# Designing an antibody Fv against ClpC

The starting design was an antibody Fv docked against ClpC, the ATP-binding subunit of the ATP-dependent Clp protease from Bacillota. The target sequence may represent a single domain. All structures and binding outcomes here were computed, not measured.

Target: MKGRFTERAEKVLTIAHDEAKRMGHQVVGTEHILLGLIQEGEGIAAQALKGMGLDLEKIRSQVEQIAGVGQPSNGEVALTPRVKRVLELANEEAHRQDVNYIGTEHLLLGLIMEGEGIAARILANLNVSPEKVWNKSSNF

Starting design: VH: QVQLQQSGGGSVKPGGSLKLSCSASGFTSSRHLVSWVRQTPEKRLEWVASMESEDEGDYPDTVKGRFTISRDTVKNIVYLQMSSLRSEDTAMYYCVRGSPDDTYWGQGTTVTVSS VL: DVLLTQTPLSLPVSLGEQASISCRSSQSLEHLWGLDDFEWYLQKPGQSPKLLIYKDSTHASGVPDRFSGSGSGTDFTLKISRVEAEDLGIYYCFQFKKNSGTFGGGTKLEIK

A model of the two together, with the target as the first chain:
């Protein structure tokens, strides 16, 4: 009964995987996790992103503009080193909060703490400050 | 300093109900995955409920629809509401909370279901 | 449903001997995202269970180095390099996958 992804966090990761395949991308990148967070729709991360004026259409448009769209793939997709670092940072943040699970809020904070890659570029393009994400996602 | 104090066990007849309580102190956050685990007289351990901070419980099929995990975040108390109890529900019930590198278990509460 | 099969059910040892306990899962417990919910617990006589190992091989707080966990997929092993009297009790493996947790049936470590 040690820490694990919450049900909503697992849904986010499943959506991220499926979106990468749908777009014909060979890897799951930070942009797909960001899509998963907003598309999951109900967790703390989705509420924070929506509260800052983001929606699925805005984020998807940015992902497609930056990363492109190819033919849907039924091949295996791998995690990028940046995504693996995001997951590590999410886990570290859950530990800092003294909780034994990784929720959608921790995935979002992991993206922000990693701070680079396509997700960070999208958030900057949409005028979302890391500080504001921190405040909305670190709700206790 | 972390402490889990359990209460609410006892004996009931088949079809009866009980509500178990688990009071937590010494945690810095009320946002923990909490679980209930039971140990049968044969010493088998069975997971029976977990609850995340987002208010939905998970249950095995053996108790789904009969058991409900809940919490009072102000008082830092976790509950297990048990209904339609059967003889196979006779066990020692433990509440369990995690930390980054360990788990904390209550002292256990005995539930006996017999005619 | 994930089933965990522990072997042996009883493991008599002499103090100072090496002990090895096996847990086999009916389904692979590997996870694309690198989080693994596989754990080992020890319940000493008259006590609540205590976590020994999580994420396959990581020690819980205060667990001695003589304990080691290994394995992946469907086959997992707990080893005790030199059994001490405080190690006696019942060992359980545990997994949580697809919102369902399962314990193994237990292995009683006892003196010959």
């Amino acid at each position: 009964m040690k820490g694990r992804f919450t049900e909503r966090a697992e849904k986010v990761l499943t959506i991220a995987h499926d979106e990468a395949k749908r777009m014909g991308h060979q890897v799951v990148g930070t942009e797909h996790i960001l899509l998963g967070l907003i598309q999951e729709g109900e967790g703390i991360a989705a509420q924070a992103l929506k509260g800052m004026g983001l929606d699925l259409e805005k984020i998807r448009s940015q992902v497609e503009q930056i990363a492109g769209v190819g033919q849907p793939s039924n091949g295996e997709v791998a995690l990028t080193p940046r995504v693996k670092r995001v997951l590590e940072l999410a886990n570290e943040e859950a530990h800092r909060q003294d909780v034994n699970y990784i929720g959608t809020e921790h995935l979002l904070l992991g993206l922000i703490m990693e701070g680079e890659g396509i997700a960070a570029r999208i958030l900057a393009n949409l005028n979302v400050s890391p500080e504001k994400v921190w405040n909305k996602s670190s709700n206790f | 300093q972390v402490q889990l104090q359990q209460s609410g066990g006892g004996s009931v007849k088949p079809g009866g109900s009980l509500k178990l309580s688990c009071s937590a102190s010494g945690f810095t956050s009320s946002r923990h995955l909490v679980s209930w685990v039971r140990q049968t007289p044969e010493k088998r351990l069975e997971w029976v409920a977990s609850m995340e901070s987002e208010d939905e419980g998970d249950y095995p099929d053996t108790v789904k629809g009969r058991f409900t995990i809940s919490r009072d975040t102000v008082k830092n108390i976790v509950y297990l509401q048990m209904s339609s109890l059967r003889s196979e529900d006779t066990a020692m019930y433990y509440c369990v909370r995690g930390s980054p590198d360990d788990t904390y278990w209550g002292q256990g509460t005995t539930v006996t279901v017999s005619s | 449903d994930v089933l965990l099969t522990q072997t042996p059910l009883s493991l008599p040892v002499s103090l100072g001997e090496q002990a090895s306990i096996s847990c086999r899962s009916s389904q692979s417990l590997e996870h694309l995202w690198g989080l693994d919910d596989f754990e080992w617990y020890l319940q000493k006589p008259g006590q609540s269970p205590k976590l020994l190992i999580y994420k396959d091989s990581t020690h819980a707080s205060g667990v001695p180095d003589r304990f080691s966990g290994s394995g992946s997929g469907t086959d997992f092993t707990l080893k005790i390099s030199r059994v001490e009297a405080e190690d006696l009790g019942i060992y359980y493996c545990f997994q949580f996958k697809k919102n369902s947790g399962t314990f193994g049936g237990g292995t009683k470590l006892e003196i010959k």

H: marks heavy-chain residues, L: marks light-chain residues, and unprefixed residues belong to the target. Numbering runs sequentially along each chain, not by an antibody scheme.

The target's Met1 sat between the two variable domains, among H:Val37, H:Trp105, L:Phe94 and their neighbours. CDR-L1 covered a hydrophobic patch around Phe5, Leu79 and Leu87, while CDR-H1 made polar contacts with Gln97, Asp98, Tyr101 and Glu105. CDR-H2 lay near Thr6 and Glu7. Each candidate was built on the current lead, initially this design, and compared with it.

## 1. H:S35Q

H:Ser35, in CDR-H1, only grazed Met1. In complex with the target, H:S35Q was predicted to be affinity-neutral. The longer glutamine rested against Met1, but that residue was already well surrounded, so the contact may have added little. The edit was not kept.

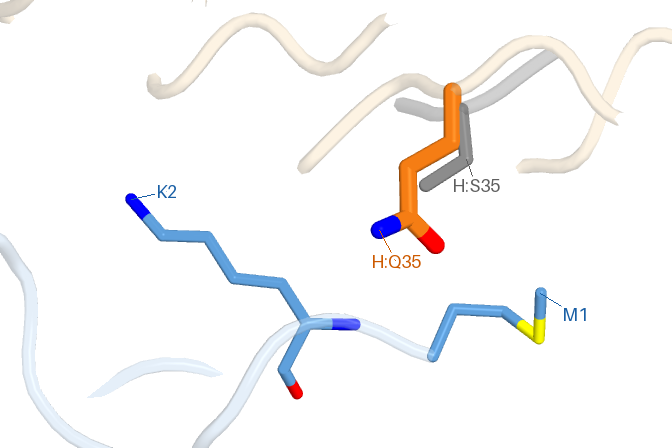
H:S35Q beside Met1 and Lys2, with the old side chain in gray, the new one in orange and target residues in blue. Each close-up shows one of several predicted models, with close polar atoms joined by dashes; the discussion ignores those that don't recur across predictions.

## 2. H:S29A, H:D102S, L:E39Y

H:Ser29 in CDR-H1 brushed Gln97, Asp98 and Val99, and H:Asp102 in CDR-H3 had no stable contact. L:Glu39 in CDR-L1 lay against Met1 and hydrogen-bonded to its backbone.

This variant was predicted to associate less readily than the current lead and was dropped. It could not be placed reliably on the target. A bulky tyrosine may have disrupted the fit around Met1, although any of the three edits could have contributed.

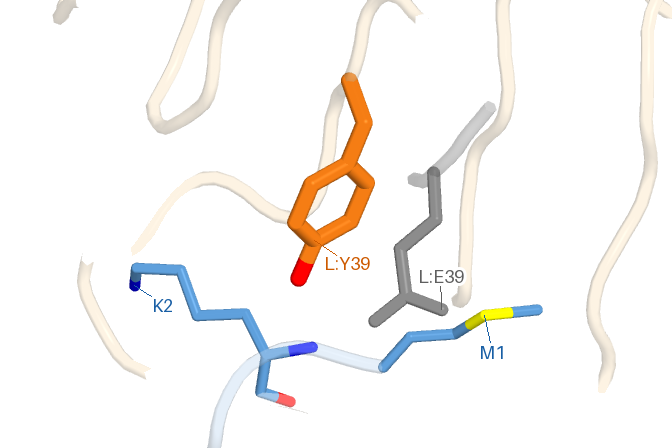
L:E39Y near Met1 and Lys2.

## 3. H:E56Y, L:W33I, L:K55Q

L:Trp33 in CDR-L1 covered Phe5, Leu13, Val28, Leu79 and Leu87. H:Glu56 in CDR-H2 made no lasting contact, and L:Lys55 in CDR-L2 just reached Asn91.

With these edits, predicted binding appeared diminished, and they were discarded. No dependable binding mode emerged. The smaller, β-branched isoleucine may have fitted the hydrophobic patch poorly, but its effect was not separated from the others.

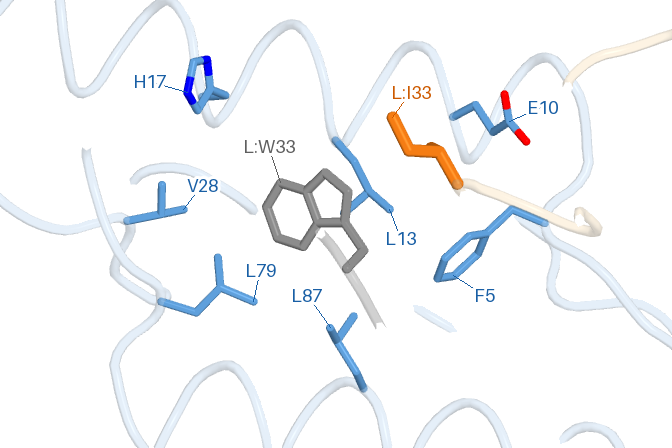
L:W33I laid onto the earlier design's pose, near Phe5, Leu13, Val28, Leu79 and Leu87.

## 4. H:T28N, H:R31K, L:F96W

In CDR-H1, H:Thr28 hydrogen-bonded to Asp98. H:Arg31 hydrogen-bonded to Gln97 and Tyr101, formed a salt bridge with Glu105 and touched Phe140. L:Phe96 in CDR-L3 had no consistent contact.

For this set, the model expected binding to hold, and the current lead stayed. H:Asn28 leaned on Asp98, H:Lys31 only skimmed Val99, Tyr101 and Phe140, and L:Trp96 found no steady partner. The contacts do not explain why losing so much polar bonding carried no evident cost.

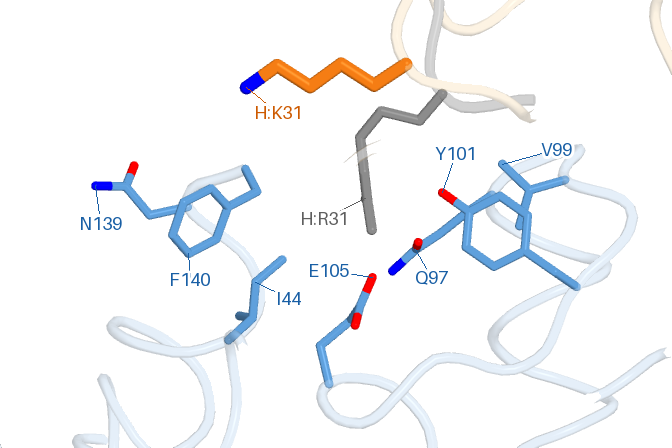
H:R31K among Gln97, Val99, Tyr101, Glu105 and Phe140.

## 5. H:R31Y, L:L32Y

H:Arg31 still engaged Gln97, Tyr101 and Glu105, while L:Leu32 in CDR-L1 rested on Leu79. For the complex, this pair was predicted to be affinity-reducing, and it was set aside.

The variant's position on the target was uncertain. Since lysine had been tolerated at H:31, the loss of arginine's bonds alone seemed an incomplete explanation. Losing the positive charge, or accommodating either tyrosine, may have mattered.

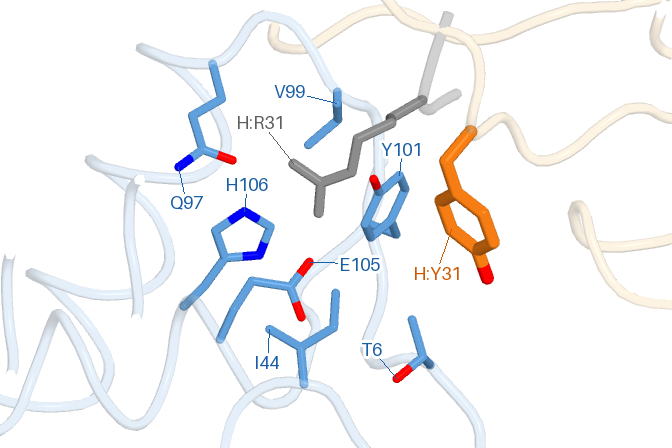
H:R31Y near Gln97, Val99, Tyr101 and Glu105.

## 6. L:L32N

This edit replaced only L:Leu32, the CDR-L1 partner of Leu79. The variant was expected to associate less readily than the current lead and was not retained. It had no well-defined docking arrangement. A polar amide is costly to bury against leucine, which suggests that this position favors a nonpolar side chain.

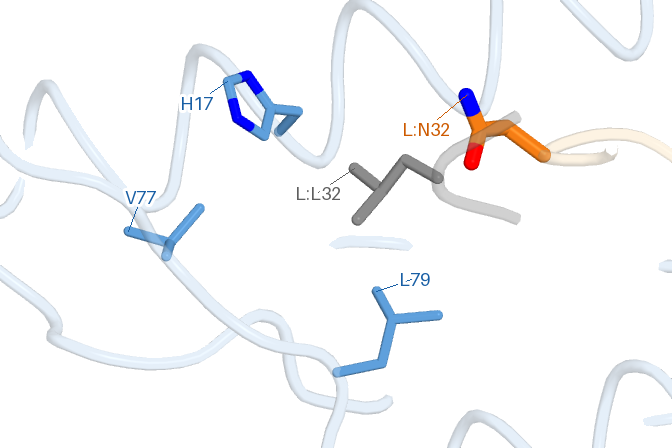
L:L32N laid onto the earlier design's pose, beside His17, Val77 and Leu79.

## 7. H:D58H

H:Asp58 in CDR-H2 sat close to Glu7, which carries the same charge. With H:D58H, predicted binding appeared enhanced, and the candidate became the current lead.

The histidine settled against Glu7. L:Asn99 also gained contact with Glu7, and H:Glu56 formed a salt bridge with Arg8. Removing a repelling carboxylate probably let the binder sit more comfortably on this part of the helix.

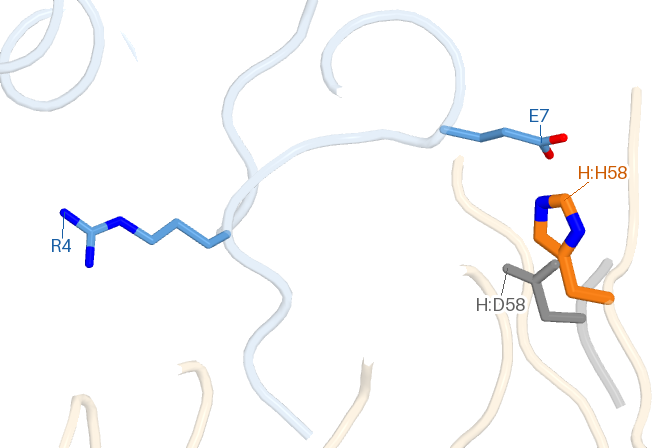
H:D58H beside Arg4 and Glu7.

## 8. H:E52D, H:P100A, L:W33L

H:Glu52 in CDR-H2 touched Thr6. H:Pro100 in CDR-H3 lay against His95 and Asp98, with a backbone hydrogen bond to Lys2. L:Trp33 spanned the hydrophobic patch, now including Ile33 and Val83.

The model expected binding to stay about level, so none of the edits was carried forward. H:Asp52 sat near the like-charged Glu7, and L:Asn99 lost its contact there. L:Leu33 retained only Phe5, Leu79 and Leu87, while H:Ala100 added a backbone hydrogen bond to Asp98. Gains and losses may have cancelled, but tryptophan was evidently not indispensable in this combination.

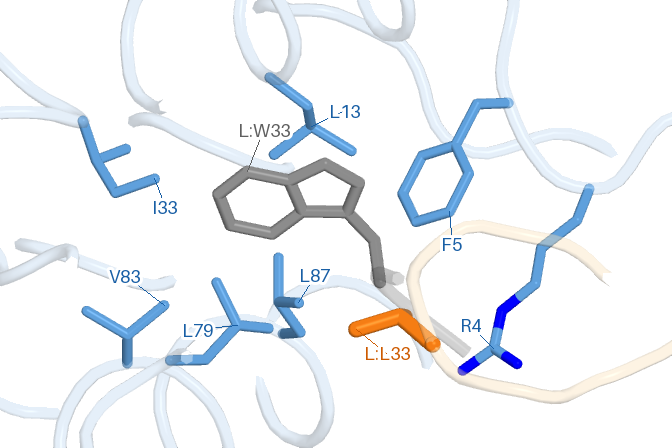
L:W33L among Phe5, Leu13, Ile33, Leu79, Val83 and Leu87.

## 9. L:F94G

L:Phe94 in CDR-L3 lined the pocket around Met1. L:F94G was predicted to lower affinity and was rejected. The variant could not be docked with confidence. Removing the ring probably left a cavity beside the methionine, and it may also have loosened the pairing of the variable domains.

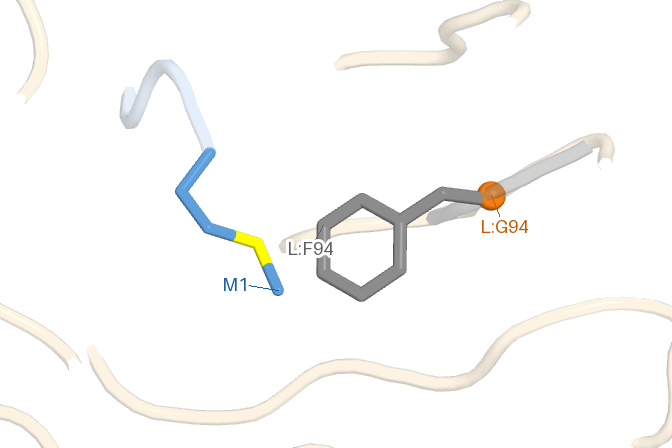
L:F94G laid onto the earlier design's pose, next to Met1.

## 10. H:H32G, H:E52D, L:W33L

H:His32 in CDR-H1 lay against Asp98 and hydrogen-bonded to its backbone. H:Glu52 touched Thr6, and L:Trp33 covered the hydrophobic patch.

The variant was predicted to associate less readily than the current lead, which remained in place. No reliable complex was obtained. Two of these edits had been tolerated in candidate 8, pointing to the loss of the histidine's hold on Asp98. However, that candidate also carried H:P100A, so the comparison did not isolate H:H32G.

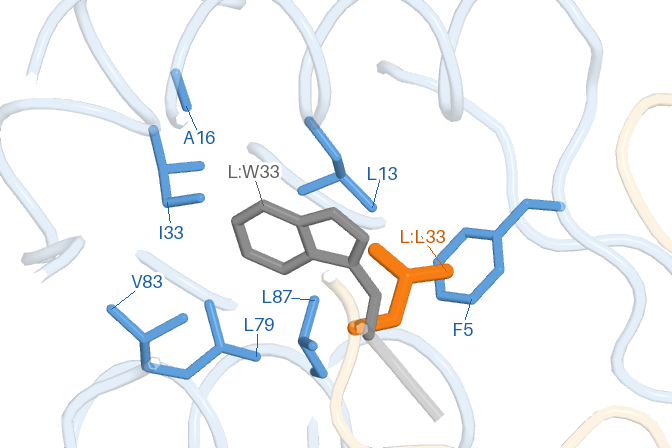
L:W33L in the patch around Phe5, Leu13, Ala16, Leu79 and Leu87.

## 11. L:L32F, L:D37W, L:D56A

In CDR-L1, L:Leu32 touched His17 and Leu79, while L:Asp37 touched Arg4 and sat near the like-charged Glu10. L:Asp56 in CDR-L2 had no stable contact.

In the presence of these edits, computed binding appeared stronger, and all three entered the current lead. L:Phe32 kept the leucine's contacts and extended to Val28, Val77 and Ala78. L:Trp37 lay along Gly3 and Arg4, while L:Ala56 made no steady contact. Broader nonpolar coverage and less repulsion from Glu10 were both plausible contributors.

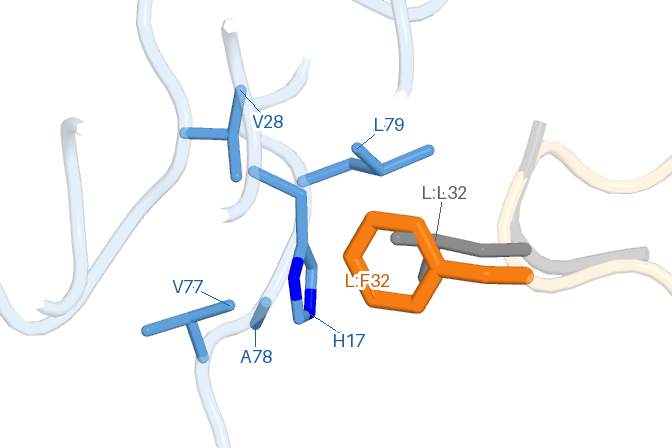
L:L32F beside His17, Val28, Val77, Ala78 and Leu79.

## 12. H:E56S, H:P100A

H:Glu56 formed a salt bridge with Arg8 but also lay near the acidic Glu7. H:Pro100 touched His95 and made a backbone hydrogen bond to Lys2.

For this pair, the model expected binding to rise, and both edits were kept. H:Ser56 had no persistent contact, giving up both the attraction and the repulsion. H:Ala100 met His95 and Asp98 and made a backbone hydrogen bond to the latter, plausibly using the amide hydrogen that proline lacks. H:Arg31 regained a backbone bond to Tyr101, while H:Thr28 lost its bond to Asp98 and L:Trp33 its contact with Val83. Neither edit was tested alone.

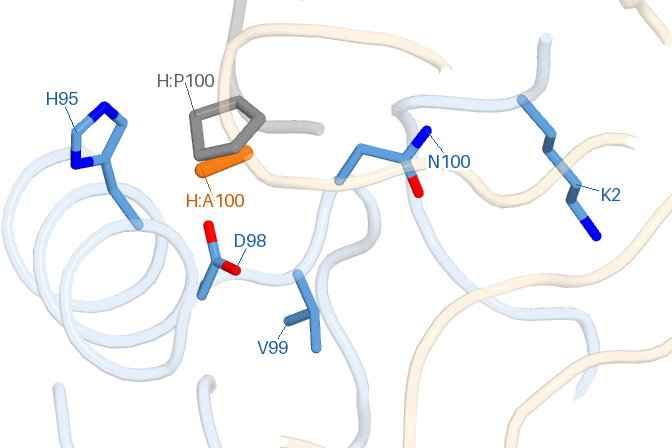
H:P100A near Lys2, His95, Asp98, Val99 and Asn100.

## 13. H:L33E, H:G98E, H:S99T

H:Leu33 in CDR-H1 rested against Lys2. In CDR-H3, H:Gly98 and H:Ser99 only lightly contacted the loop from Asp98 to Asn100. Together, the edits were predicted to enhance affinity, and the candidate became the current lead.

H:Glu33 formed a salt bridge with Arg4, hydrogen-bonded to Asn100 and lay against Tyr101. H:Glu98 formed a salt bridge with Lys2 and hydrogen-bonded to Asn100 and the Met1 backbone. The backbones of H:Thr99 and H:Asp102 bonded to Lys2, H:Asp55 paired with Arg8, and H:Ala100 gained a backbone-to-backbone bond with Asp98. Matching the target's basic N-terminus with carboxylates likely helped offset the loss of Met1 contacts from H:Val37 and H:Trp105, though no single edit could be credited.

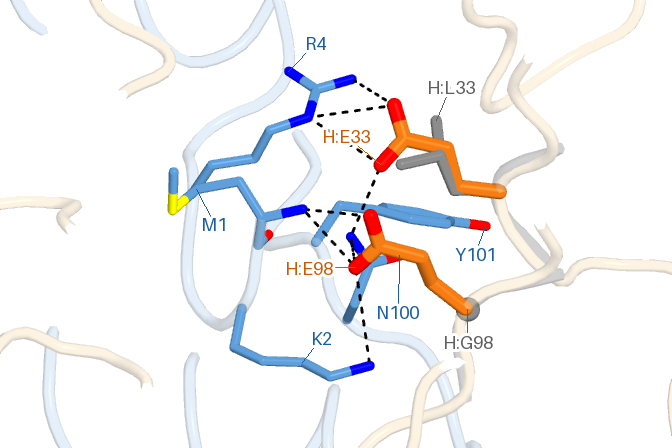
H:L33E and H:G98E among Met1, Lys2, Arg4, Asn100 and Tyr101.

## 14. H:E52D

H:Glu52 now formed a salt bridge with Arg4 and also touched Thr6 and Tyr101. The H:E52D variant was expected to associate less readily than the current lead and was not adopted.

The aspartate lost those contacts and sat near Glu7. H:Asp55 and H:His58 also lost their partners, although H:Glu54 paired with Arg8. The shorter side chain probably could not reach Arg4. This would fit its tolerance in candidate 8, when there was no such salt bridge to lose.

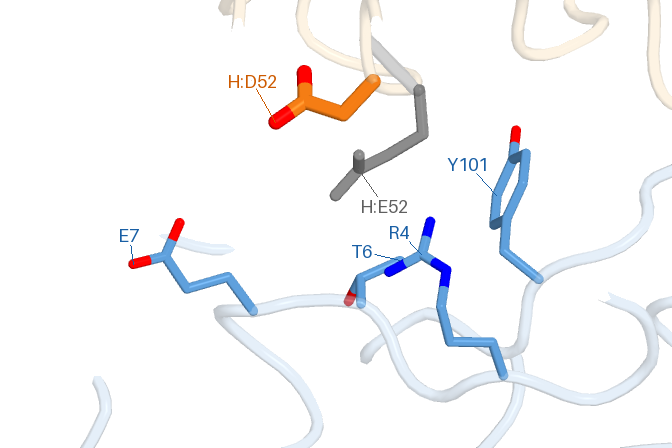
H:E52D near Arg4, Thr6, Glu7 and Tyr101.

## 15. H:E52D, L:F96N, L:K98E

H:Glu52 bridged to Arg4. In CDR-L3, L:Phe96 now lay against Met1 and Arg4, while L:Lys98 had no lasting contact. With these edits, predicted binding appeared greatly diminished, and they were abandoned.

H:Asp52 again sat near Glu7, L:Asn96 only grazed Met1 and Arg4, and L:Glu98 found no partner. Hydrogen bonds from H:His32 to Asp98 and from H:Glu98 to Asn100 disappeared. The drop exceeded that of H:E52D alone, implicating the light-chain edits, most plausibly the loss of the aromatic ring.

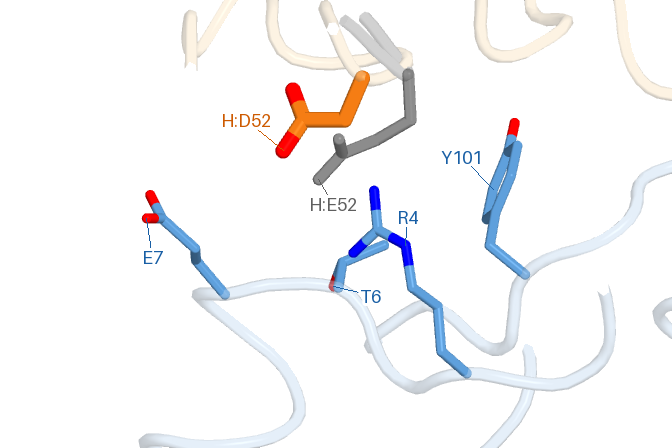
H:E52D with Arg4, Thr6, Glu7 and Tyr101 around it.

## 16. H:E52D, H:S53G

H:Glu52 engaged Arg4, Thr6 and Tyr101, while its neighbour H:Ser53 had no steady contact. For this pair, the model expected binding to fall, leaving the current lead unchanged.

H:Asp52 touched Thr6 and hydrogen-bonded to the Glu7 backbone, and H:Gly53 skimmed Thr6 and Tyr101. H:Arg31 lost its bonds to Gln97 and Glu105, and H:Thr28 gained a bond to Asp98 as H:His32 lost one. Glycine may have let the loop shift, but the Arg4 salt bridge was still missing.

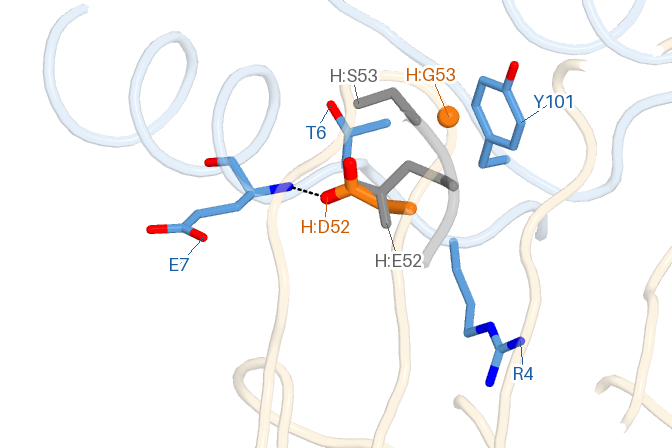
H:E52D and H:S53G near Arg4, Thr6, Glu7 and Tyr101.

## The final design

Candidate 13 was the best overall, carrying H:L33E, H:E56S, H:D58H, H:G98E, H:S99T, H:P100A, L:L32F, L:D37W and L:D56A. Its predicted binding was far better than that of the start, with moderate confidence in the modelled interface.

Final design: VH: QVQLQQSGGGSVKPGGSLKLSCSASGFTSSRHEVSWVRQTPEKRLEWVASMESEDSGHYPDTVKGRFTISRDTVKNIVYLQMSSLRSEDTAMYYCVRETADDTYWGQGTTVTVSS VL: DVLLTQTPLSLPVSLGEQASISCRSSQSLEHFWGLDWFEWYLQKPGQSPKLLIYKASTHASGVPDRFSGSGSGTDFTLKISRVEAEDLGIYYCFQFKKNSGTFGGGTKLEIK

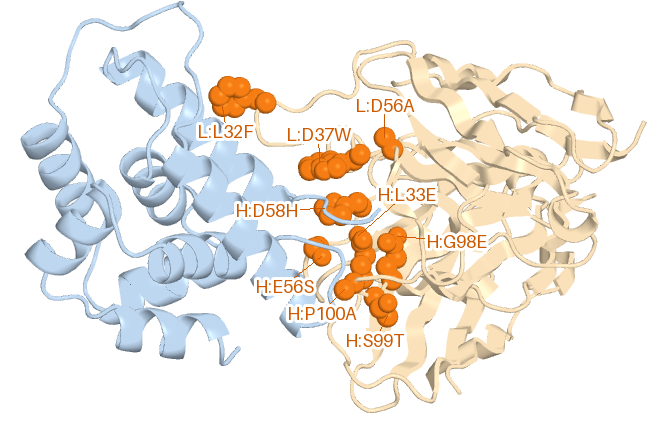
The whole final complex, with the target in pale blue, the binder in pale orange and side chains that differ from the start as orange spheres.

## What this target wants from a binder

The predictions favored enclosing Met1 with aromatic side chains at L:94, L:96 and L:37, and pairing Lys2 and Arg4 with glutamates at H:98, H:33 and H:52. Length mattered at H:52, where aspartate failed to keep the salt bridge.

They also favored nonpolar residues over the patch around Phe5 and Leu79, with phenylalanine at L:32 and tryptophan at L:33, although leucine was tolerated at L:33 in one combination. Across the interface, H:His32 and the H:Ala100 backbone held Asp98. H:Arg31 reached Gln97 and Glu105, though lysine was also tolerated there. Support for many of these choices came only from combined edits.

The predictions argued against carboxylates facing Glu7 and probably Glu10, a small polar residue at L:32, and removing aromatic rings around Met1. Negative charge was favored where it could reach Lys2, Arg4 or Arg8 without crowding the target's own glutamates.